The binder covered one face of the target, a CHRD domain-containing protein from Bacillaceae. That face was built mostly from neighboring strands, with a few loop residues at its rim. It offered three kinds of surface: a greasy, partly aromatic patch, a pair of arginines, and scattered acidic residues near exposed backbone. The binder was a nanobody, a single antibody domain that reaches its target mainly through three loops, CDR1, CDR2 and CDR3. All structures and binding outcomes here are computed estimates, and only experiments could confirm them.

Target sequence: MYNDYFYIAELTGSQESPPVRTYADGTTLFHVSRKGNEIRYRLAANNIKNMTQAHIQVGRRNINGPVVAFLSSEGASLGEQETILEGFLTSADLTGPLKDKSISDLVDLMNAGKAYVNIHSKTYPNGEIRGKITQH
Starting nanobody: EVQLVESGGGLVQPGGSLRLSCAASDYTSSIEYTGWYRQAPGKGREFVAAIIRDDFTNYADSVKGRFTISRDNSKNTVYLQMNSLRAEDTAVYYCAAVDLYYSARMYWGQGTQVTVSS

Here is the predicted structure of the unmutated complex.
């Protein structure tokens, strides 16, 4: 990669499979570095009660697939109207089917429409809100 | 809630220039991403340019070298300087933002018309 790239996921319950009826929603911004070896992320979520996990997973629309990166394992509702999480991903952070792969391999999945963000909660342990990662 | 107001659109001749503005109504320290998008009649909305809080930028290939995105934090405003305009740049231009304080979605402006014709 010779440019910085931005990816956004807009998260809703209607994108879960099967759909989840919830007032929760969220947004994740990804910034892929010019070298293509690092992704900075910032995730915001509203109206999540007892958030447990946030992941990048593999799957197209209506397909639930394996986790390939953790965005947070400790995100919990803190009594505010929103949760904000941030961090960095490198190849060392990749897991599941992307274990021992590169950030470039994750970006390829994102460009192919095969990657989504999923936020889990105590009420919805398989996911409460989800959004496809799209390039911007 | 963040409100975005676009301005600076208009009618311009091919080869001309316009400067679009996207003014945010709220505290800009929570805005992580501002992007410009455009939609021509009968087409989908397409990405034009973006700037993030750290001043990293990206551009669609069709506008590289002609358009420049910039930010003035003292005015809570993001600009799109459009030079060497062509007929195919004719569209409604929208700004959009990701705001982590009010966030759980992208916020969109109302749009401003840019028309490039002889």
């Amino acid at each position: 990669m010779y440019n910085d790239y931005f990816y956004i996921a807009e998260l809703t319950g209607s994108q879960e499979s099967p759909p989840v009826r919830t007032y929760a929603d969220g947004t994740t911004l990804f910034h892929v570095s010019r070298k293509g070896n690092e992704i900075r992320y910032r995730l915001a979520a509203n109206n999540i009660k007892n958030m447990t996990q946030a992941h990048i997973q593999v799957g197209r629309r209506n397909i639930n697939g394996p986790v390939v990166a953790f965005l947070s394992s400790e995100g919990a509702s803190l009594g505010e109207q929103e949760t904000i999480l941030e961090g960095f991903l490198t190849s060392a952070d990749l897991t599941g089917p992307l274990k021992d792969k590169s950030i470039s391999d994750l970006v390829d999945l994102m460009n192919a429409g095969k990657a989504y963000v999923n936020i889990h909660s105590k009420t919805y342990p398989n996911g409460e809100i989800r959004g496809k990662i799209t390039q911007h | 809630e963040v409100q975005l107001v676009e301005s600076g659109g208009g009618l311009v001749q091919p080869g001309g220039s316009l400067r679009l503005s996207c003014a945010a109504s709220d505290y800009t320290s929570s805005i992580e991403y501002t992007g410009w998008y455009r939609q021509a009649p009968g087409k989908g909305r397409e990405f034009v340019a973006a700037i993030i809080r750290d001043d990293f930028t990206n551009y669609a290939d069709s506008v590289k070298g002609r358009f420049t995105i910039s930010r003035d934090n003292s005015k809570n405003t993001v600009y799109l300087q459009m030079n060497s305009l062509r007929a195919e740049d004719t569209a409604v231009y929208y700004c959009a933002a990701v705001d982590l304080y009010y966030s759980a979605r992208m916020y969109w402006g109302q749009g401003t018309q840019v028309t490039v014709s002889s």

Residues are counted sequentially along each chain, not by an antibody numbering scheme. In the starting model, the binder's Tyr33 (CDR1) lay against the target's Phe6, Ile8, Leu29 and His136. Glu32 (CDR1) paired with the target's Arg42, and Asp54 (CDR2) with its Arg40. In CDR3, Leu100 packed on the target's Arg42 and Ala44, while Ala104 and Arg105 made backbone hydrogen bonds to its Thr27. Each round below was compared with the incumbent, the best design so far, which at first was the starting nanobody.

## Round 1: Asp54 to Glu

Note on Asp54 to Glu, in CDR2: predicted binding went up, and the variant became the incumbent. Asp54 had formed a salt bridge with the target's Arg40, and Glu54 kept it. Both side chains are negatively charged, but glutamate is one carbon longer. That extra reach may have suited the arginine better, although the contacts themselves looked the same.

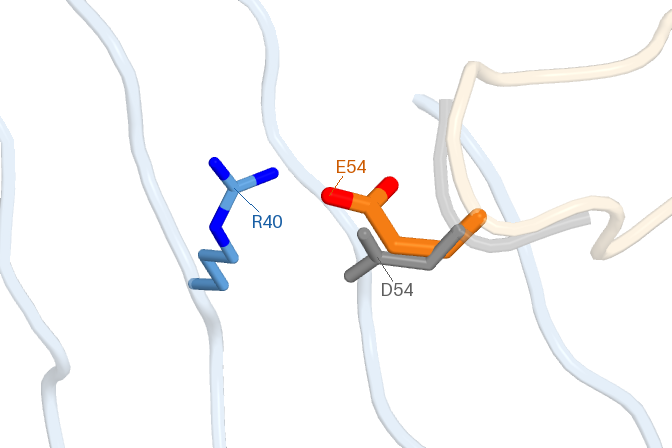
Binder change Asp54 to Glu beside the target's Arg40, with the old side chain gray, the new one orange and the target blue. In every panel, a dashed line is a polar contact in that particular model; a bond that most other predictions lack is treated as absent in the text.

## Round 2: Glu54 to Met and Leu100 to Met

In simulations of the complex, the variant carrying Glu54 to Met (CDR2) and Leu100 to Met (CDR3) was predicted to bind much less favorably than the incumbent, which stayed. Met54 lost the salt bridge with the target's Arg40 and found no lasting contact in its place. Met100 still packed on the target's Arg42 and Ala44, and added Leu29 and Leu43. Elsewhere, the binder's Ala50 came off the target's Phe6, and Ile52 came off His31. The lost charge pairing probably hurt, but the two changes were not separated.

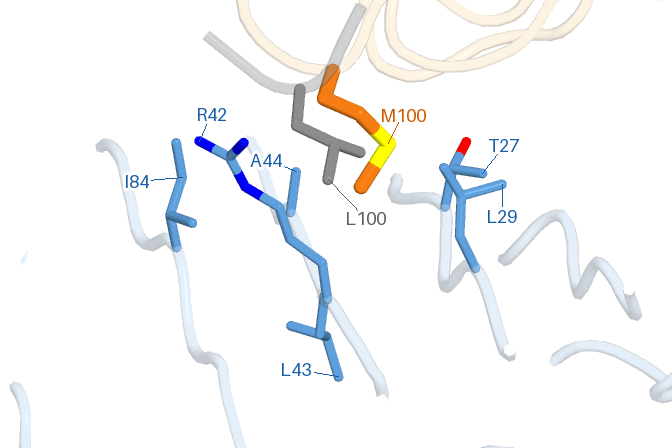
Binder change Leu100 to Met near the target's Leu29, Arg42, Leu43 and Ala44.

## Round 3: Ala104 to Pro

Ala104 to Pro, in CDR3, was predicted to be favorable for binding, and it was carried forward. Ala104 had packed on the target's Gly26, Ala44 and Ala45 and made two backbone hydrogen bonds with Thr27. Pro104 kept the packing, extended it to Asn46, and retained one of those bonds. The binder's Asn58 and Met106 also gained contacts, with the target's Asp4 and His136. The larger side chain's added packing may have outweighed the lost hydrogen bond.

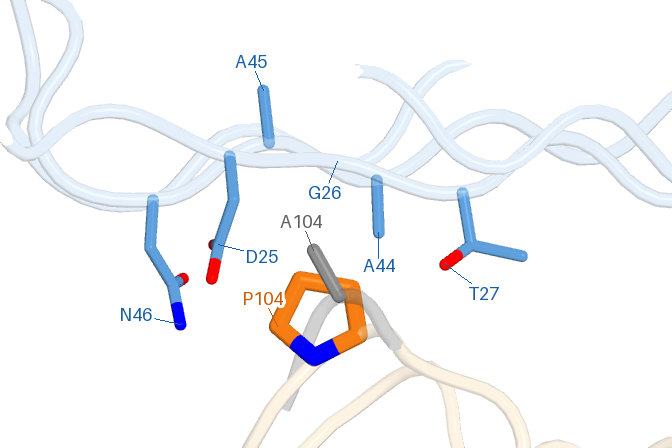
Binder change Ala104 to Pro near the target's Gly26, Thr27, Ala44, Ala45 and Asn46.

## Round 4: Tyr33 to Gln

The group looked at Tyr33 to Gln, in CDR1, and the predicted call was a large reduction in binding. The incumbent stayed. Tyr33 had rested on the target's Phe6, Ile8, Leu29 and His136, whereas Gln33 could not be placed reliably by the model. Glutamine is polar and has no ring, so it was probably a poor match for this largely greasy patch.

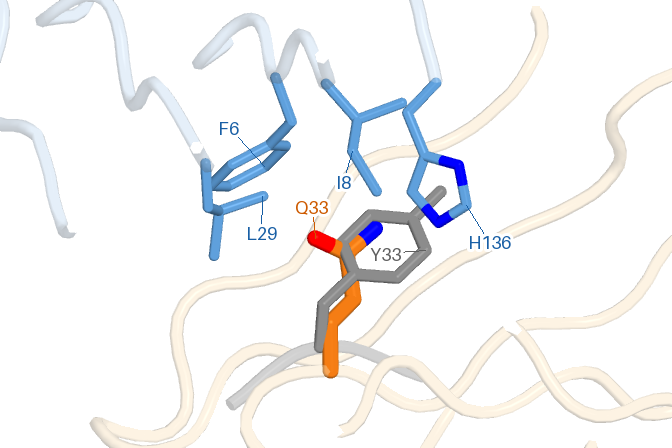
Binder change Tyr33 to Gln by the target's Phe6, Ile8, Leu29 and His136.

## Round 5: Phe56 to Ala

For Phe56 to Ala, in CDR2, the predicted binding verdict was neutral, so the incumbent was kept. Phe56 had touched the target's Asp4, Phe6 and His31. The much smaller Ala56 still reached Asp4 and Phe6, and gave up only His31. The aromatic ring therefore seemed to add little at this spot.

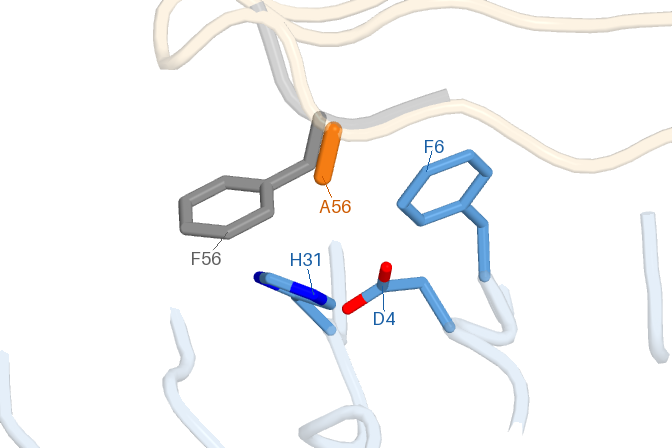
Binder change Phe56 to Ala near the target's Asp4, Phe6 and His31.

## Round 6: Tyr33 to Phe and Pro104 to Arg

Note on Tyr33 to Phe (CDR1) with Pro104 to Arg (CDR3): predicted binding went up, and the pair became the incumbent. Phe33 kept all four of Tyr33's contacts, on the target's Phe6, Ile8, Leu29 and His136, without the hydroxyl group. Arg104 kept the backbone hydrogen bond to Thr27 and the packing on Ala44, Ala45 and Asn46, though not on Gly26. Its side chain also formed a salt bridge with the target's Glu82 and a hydrogen bond to the backbone of Ala45. Nearby, the binder's Leu100 gained Ile84, and Ser103 gained a backbone hydrogen bond to Asn46. The new charge pairing may have helped, but this round could not divide the gain between the two changes.

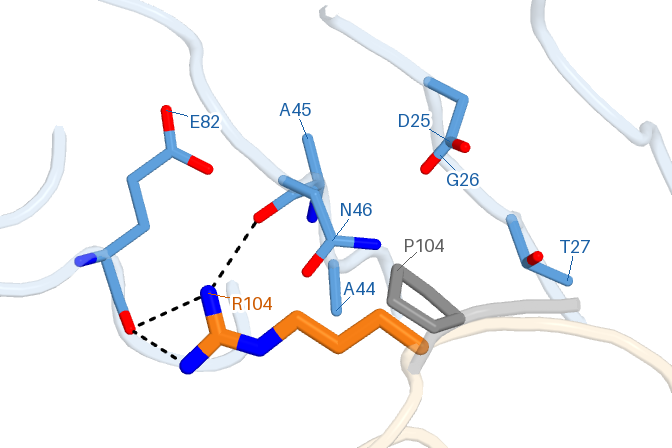
Binder change Pro104 to Arg near the target's Thr27, Ala44, Ala45, Asn46 and Glu82.

## Round 7: Glu54 to Tyr

In simulations of the complex, the Glu54 to Tyr variant (CDR2) was expected to bind less favorably than the incumbent, which stayed. By now Glu54 was bridging two target arginines, Arg40 and Arg42. Tyr54 held neither. The binder's Phe33, Ala50 and Ile52 also lost their contacts with the target's Leu29, Phe6 and His31, respectively, while Glu32 and Val98 picked up Leu29. Tyrosine carries no negative charge to offer the arginines, which is the likeliest reason for the predicted drop.

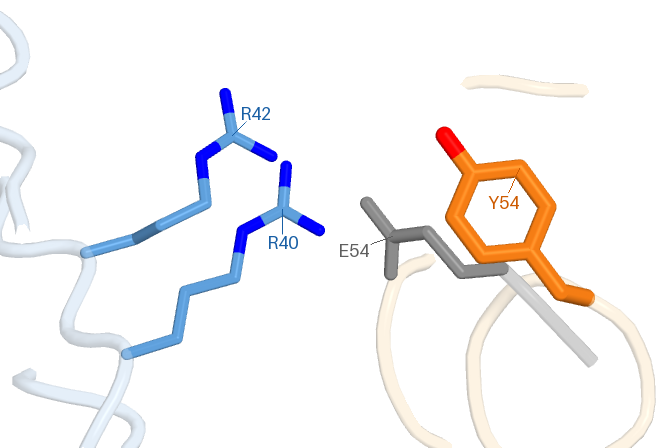
Binder change Glu54 to Tyr beside the target's Arg40 and Arg42.

## Round 8: Leu100 to Trp

Leu100 to Trp, in CDR3, was predicted to be strongly unfavorable for binding, and the incumbent stayed. Leu100 had packed on the target's Thr27, Arg42, Ala44 and Ile84. Trp100 held Arg42 and Ala44 but swapped the other two for Leu29 and Leu43. The binder's Arg104 meanwhile lost its packing on Ala45 and its hydrogen bond to that residue's backbone. Tryptophan is far bulkier than leucine, and it may have disturbed its surroundings.

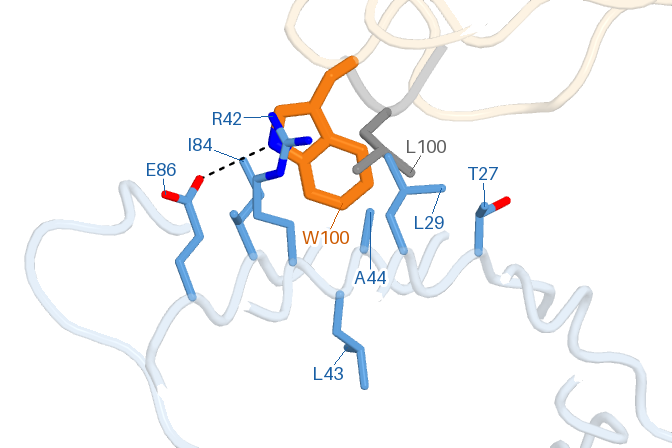
Binder change Leu100 to Trp near the target's Leu29, Arg42, Leu43, Ala44 and Ile84.

## Round 9: Arg105 to Ile

The group looked at Arg105 to Ile, in CDR3, and the predicted call was a large reduction in binding. The incumbent stayed. Arg105 had formed a salt bridge with the target's Asp25. Ile105 packed on Glu10 instead, and an uncharged side chain could not replace the bridge, which probably explains much of the loss. The binder's Asn58, Leu100 and Ser103 also lost contacts, with the target's Asp4, Ile84 and Asn46.

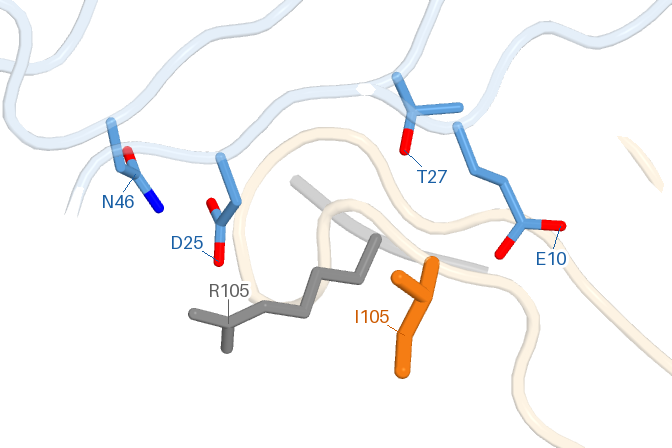
Binder change Arg105 to Ile near the target's Glu10 and Asp25.

## Round 10: Phe56 to Asn and Arg104 to Tyr

For Phe56 to Asn (CDR2) with Arg104 to Tyr (CDR3), the predicted binding verdict was strongly unfavorable, and the incumbent stayed. The model could place neither new side chain with confidence, so there were no new contacts to read. What had been at stake was Phe56's packing on the target's Asp4, Phe6 and His31, and Arg104's salt bridge with Glu82. Tyrosine could not have kept that bridge, but the round did not show which change did the harm.

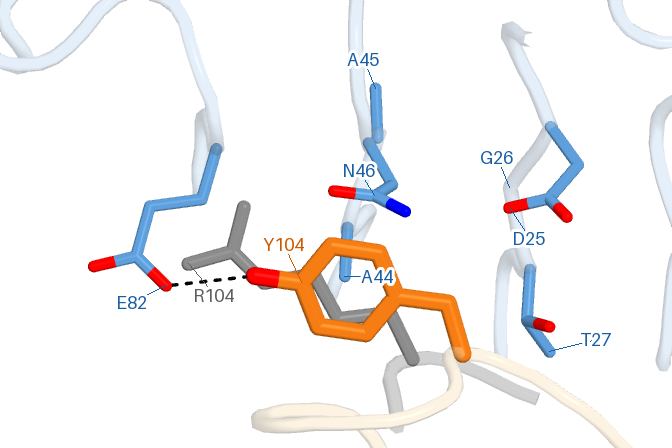
Binder change Arg104 to Tyr near the target's Thr27, Ala44, Ala45, Asn46 and Glu82.

## Round 11: Ile51 to Leu and Arg104 to Ser

Note on Ile51 to Leu (CDR2) with Arg104 to Ser (CDR3): predicted binding went down sharply, and the incumbent stayed. Ile51 had only grazed the target's Phe6, and Leu51 touched nothing steadily. Ser104 kept backbone bonding to Thr27 and packing on Ala44 and Ala45, and gained a hydrogen bond to Asp25. It lost Asn46 and the salt bridge with Glu82, for which serine is too short and uncharged. The whole binder also shifted on the target, so the loss could not be assigned to one change.

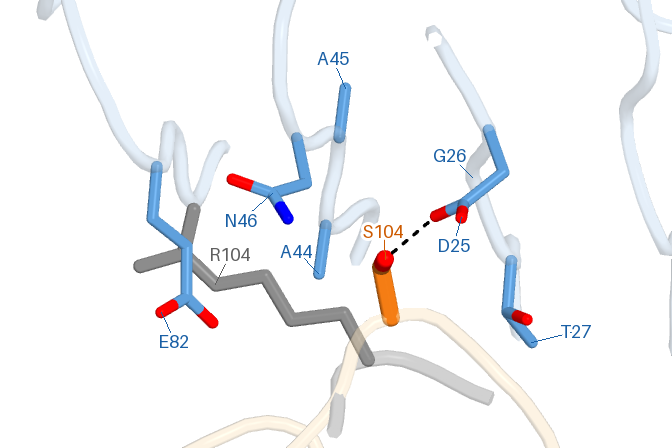
Binder change Arg104 to Ser near the target's Asp25, Thr27, Ala44, Ala45 and Glu82.

## Round 12: Leu100 to Ala

In simulations of the complex, the Leu100 to Ala variant (CDR3) was predicted to bind much less favorably than the incumbent, which stayed. Leu100 had packed on the target's Thr27, Arg42, Ala44 and Ile84. Ala100 had no reliable modelled position. Alanine is probably too small to fill leucine's place among those residues.

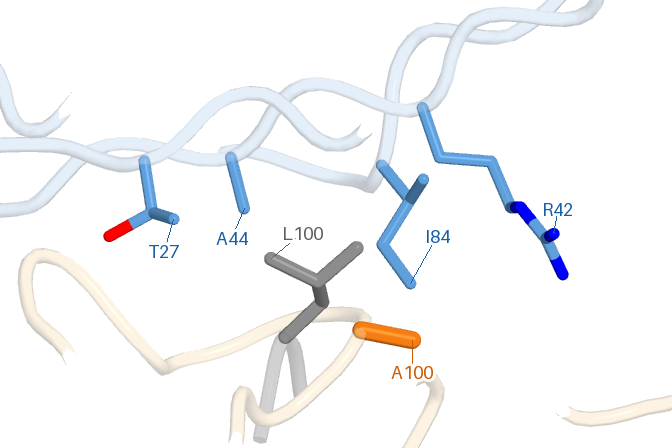
Binder change Leu100 to Ala, laid onto the earlier design's pose, near the target's Thr27, Arg42, Ala44 and Ile84.

## Round 13: Glu54 to Phe

Glu54 to Phe, in CDR2, was predicted to be strongly unfavorable for binding, and the incumbent stayed. As with tyrosine, both salt bridges, to the target's Arg40 and Arg42, disappeared, and Phe54 made no steady contact of its own. The binder's Glu32, Val98 and Leu100 gained Leu29, but Phe33, Ala50 and Ile52 each lost a contact. The missing negative charge again looked like the likeliest cause.

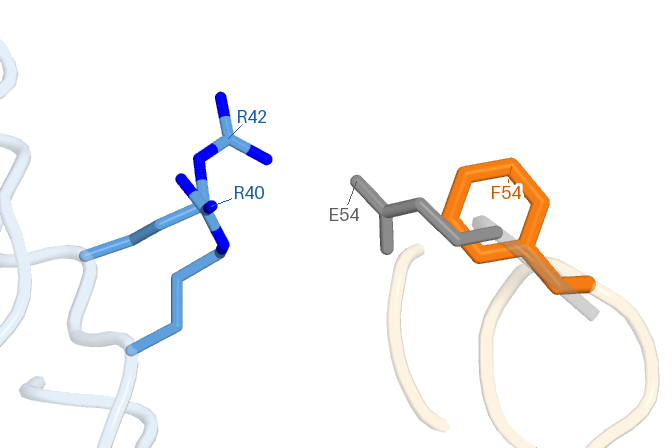
Binder change Glu54 to Phe beside the target's Arg40 and Arg42.

## Round 14: Ala50 to Phe and Leu100 to Arg

The group looked at Ala50 to Phe (CDR2) with Leu100 to Arg (CDR3), and the predicted call was a large reduction in binding. The incumbent stayed. Ala50 had packed on the target's Phe6, and Leu100 on Thr27, Arg42, Ala44 and Ile84. Neither replacement could be positioned reliably. Arg100 would have brought positive charge close to the target's Arg42, a plausible handicap, but the larger Phe50 was just as open to suspicion.

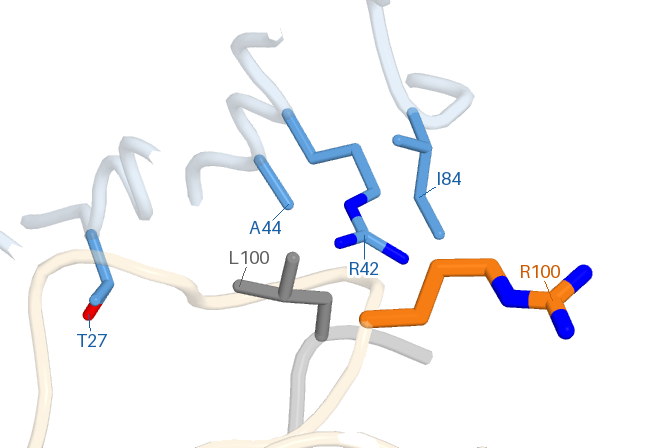
Binder change Leu100 to Arg, laid onto the earlier design's pose, near the target's Thr27, Arg42, Ala44 and Ile84.

## Round 15: Arg105 to Glu

For Arg105 to Glu, in CDR3, the predicted binding verdict was strongly unfavorable, and the incumbent stayed. The salt bridge with the target's Asp25 was gone, and Glu105 made only slight contact with Glu10 and Thr27. This change reversed the charge, so repulsion from the nearby acids probably added to the loss. The binder's Leu100, Ser103 and Arg104 each gave up a contact too.

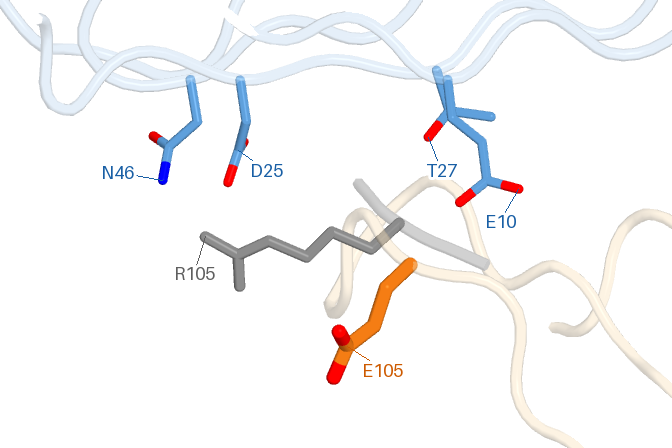
Binder change Arg105 to Glu near the target's Glu10, Asp25 and Thr27.

## Round 16: Ile52 to Trp and Leu100 to His

Note on Ile52 to Trp (CDR2) with Leu100 to His (CDR3): predicted binding went down, and the incumbent stayed. Trp52 spread widely, keeping the target's Phe6 and His31 and adding Leu29, Phe30, Arg40, Tyr41 and Arg42. His100 made hydrogen bonds to Thr27 and Arg42 but lost Ile84. Meanwhile, the binder's Glu54 lost both arginine salt bridges, which may have outweighed the new contacts. The separate effects of the two changes remained unknown.

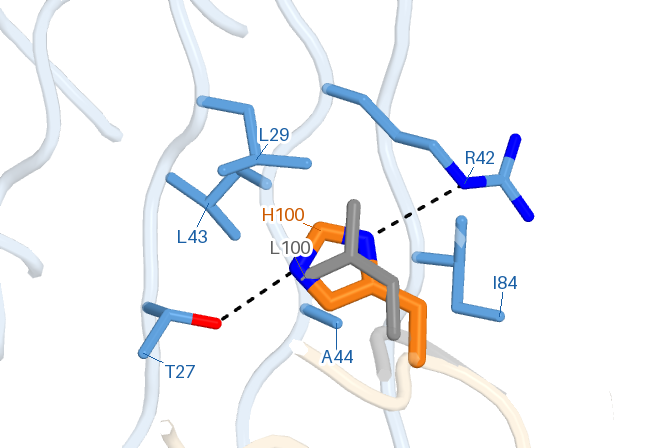
Binder change Leu100 to His near the target's Thr27, Leu29, Arg42, Ala44 and Ile84.

## Round 17: Arg104 to Phe

In simulations of the complex, the Arg104 to Phe variant (CDR3) was expected to bind much less favorably than the incumbent, which stayed. Phe104 kept the backbone hydrogen bond to the target's Thr27 and all of the packing, on Ala44, Ala45, Asn46 and Glu82. It lost the salt bridge with Glu82 and the side chain's hydrogen bond to the backbone of Ala45. Ser103 lost its bond to Asn46 as well. With the packing unchanged, the predicted loss probably came from those polar contacts.

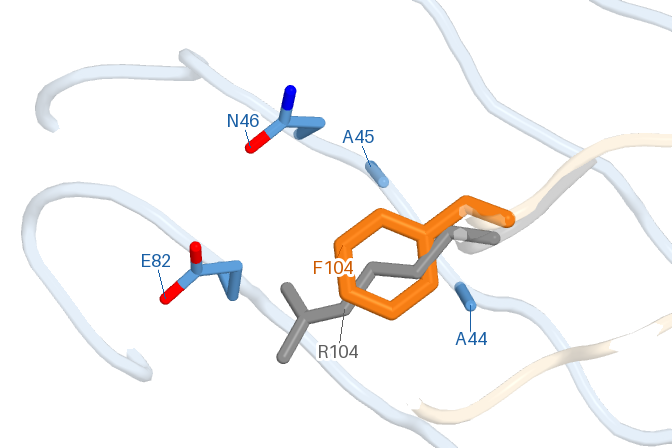
Binder change Arg104 to Phe near the target's Ala44, Ala45, Asn46 and Glu82.

The best design overall was the one from round 6. It differed from the start by Tyr33 to Phe, Asp54 to Glu and Ala104 to Arg, and was predicted to bind far better.

Final nanobody: EVQLVESGGGLVQPGGSLRLSCAASDYTSSIEFTGWYRQAPGKGREFVAAIIREDFTNYADSVKGRFTISRDNSKNTVYLQMNSLRAEDTAVYYCAAVDLYYSRRMYWGQGTQVTVSS

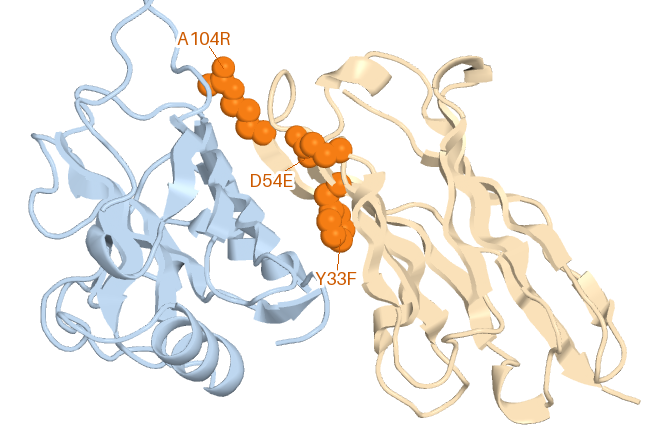
The whole final complex, with the target pale blue, the binder pale orange and the changed side chains as orange spheres.

## What this target wants from a binder

The predictions favored an acid at binder position 54, facing the target's Arg40 and Arg42. Glutamate did better than aspartate, and tyrosine and phenylalanine each lost ground alone.

At position 100 they favored leucine. Alanine and tryptophan both fell far behind, which suggests a site that is selective about size. Methionine, arginine and histidine fared poorly there too, but only alongside other changes.

Position 105 called for arginine, opposite the target's Asp25; neither isoleucine nor glutamate was tolerated in the predictions. At 104, proline improved on alanine, and arginine arrived in a better design still, though together with Phe33. Phenylalanine, tested alone, suggested that packing was not enough there without the polar contacts to Glu82 and the backbone of Ala45.

Position 33 favored an aromatic side chain against Phe6, Ile8, Leu29 and His136, and glutamine was a poor substitute. Whether phenylalanine truly beats tyrosine there is unsettled. Position 56 looked forgiving, since alanine matched phenylalanine. Positions 50, 51 and 52 were changed only in pairs, so they support no firm rule.

Overall, the predictions favored matching charge to charge at the rim and keeping the greasy contacts well sized. They advised against trading a salt bridge for extra packing.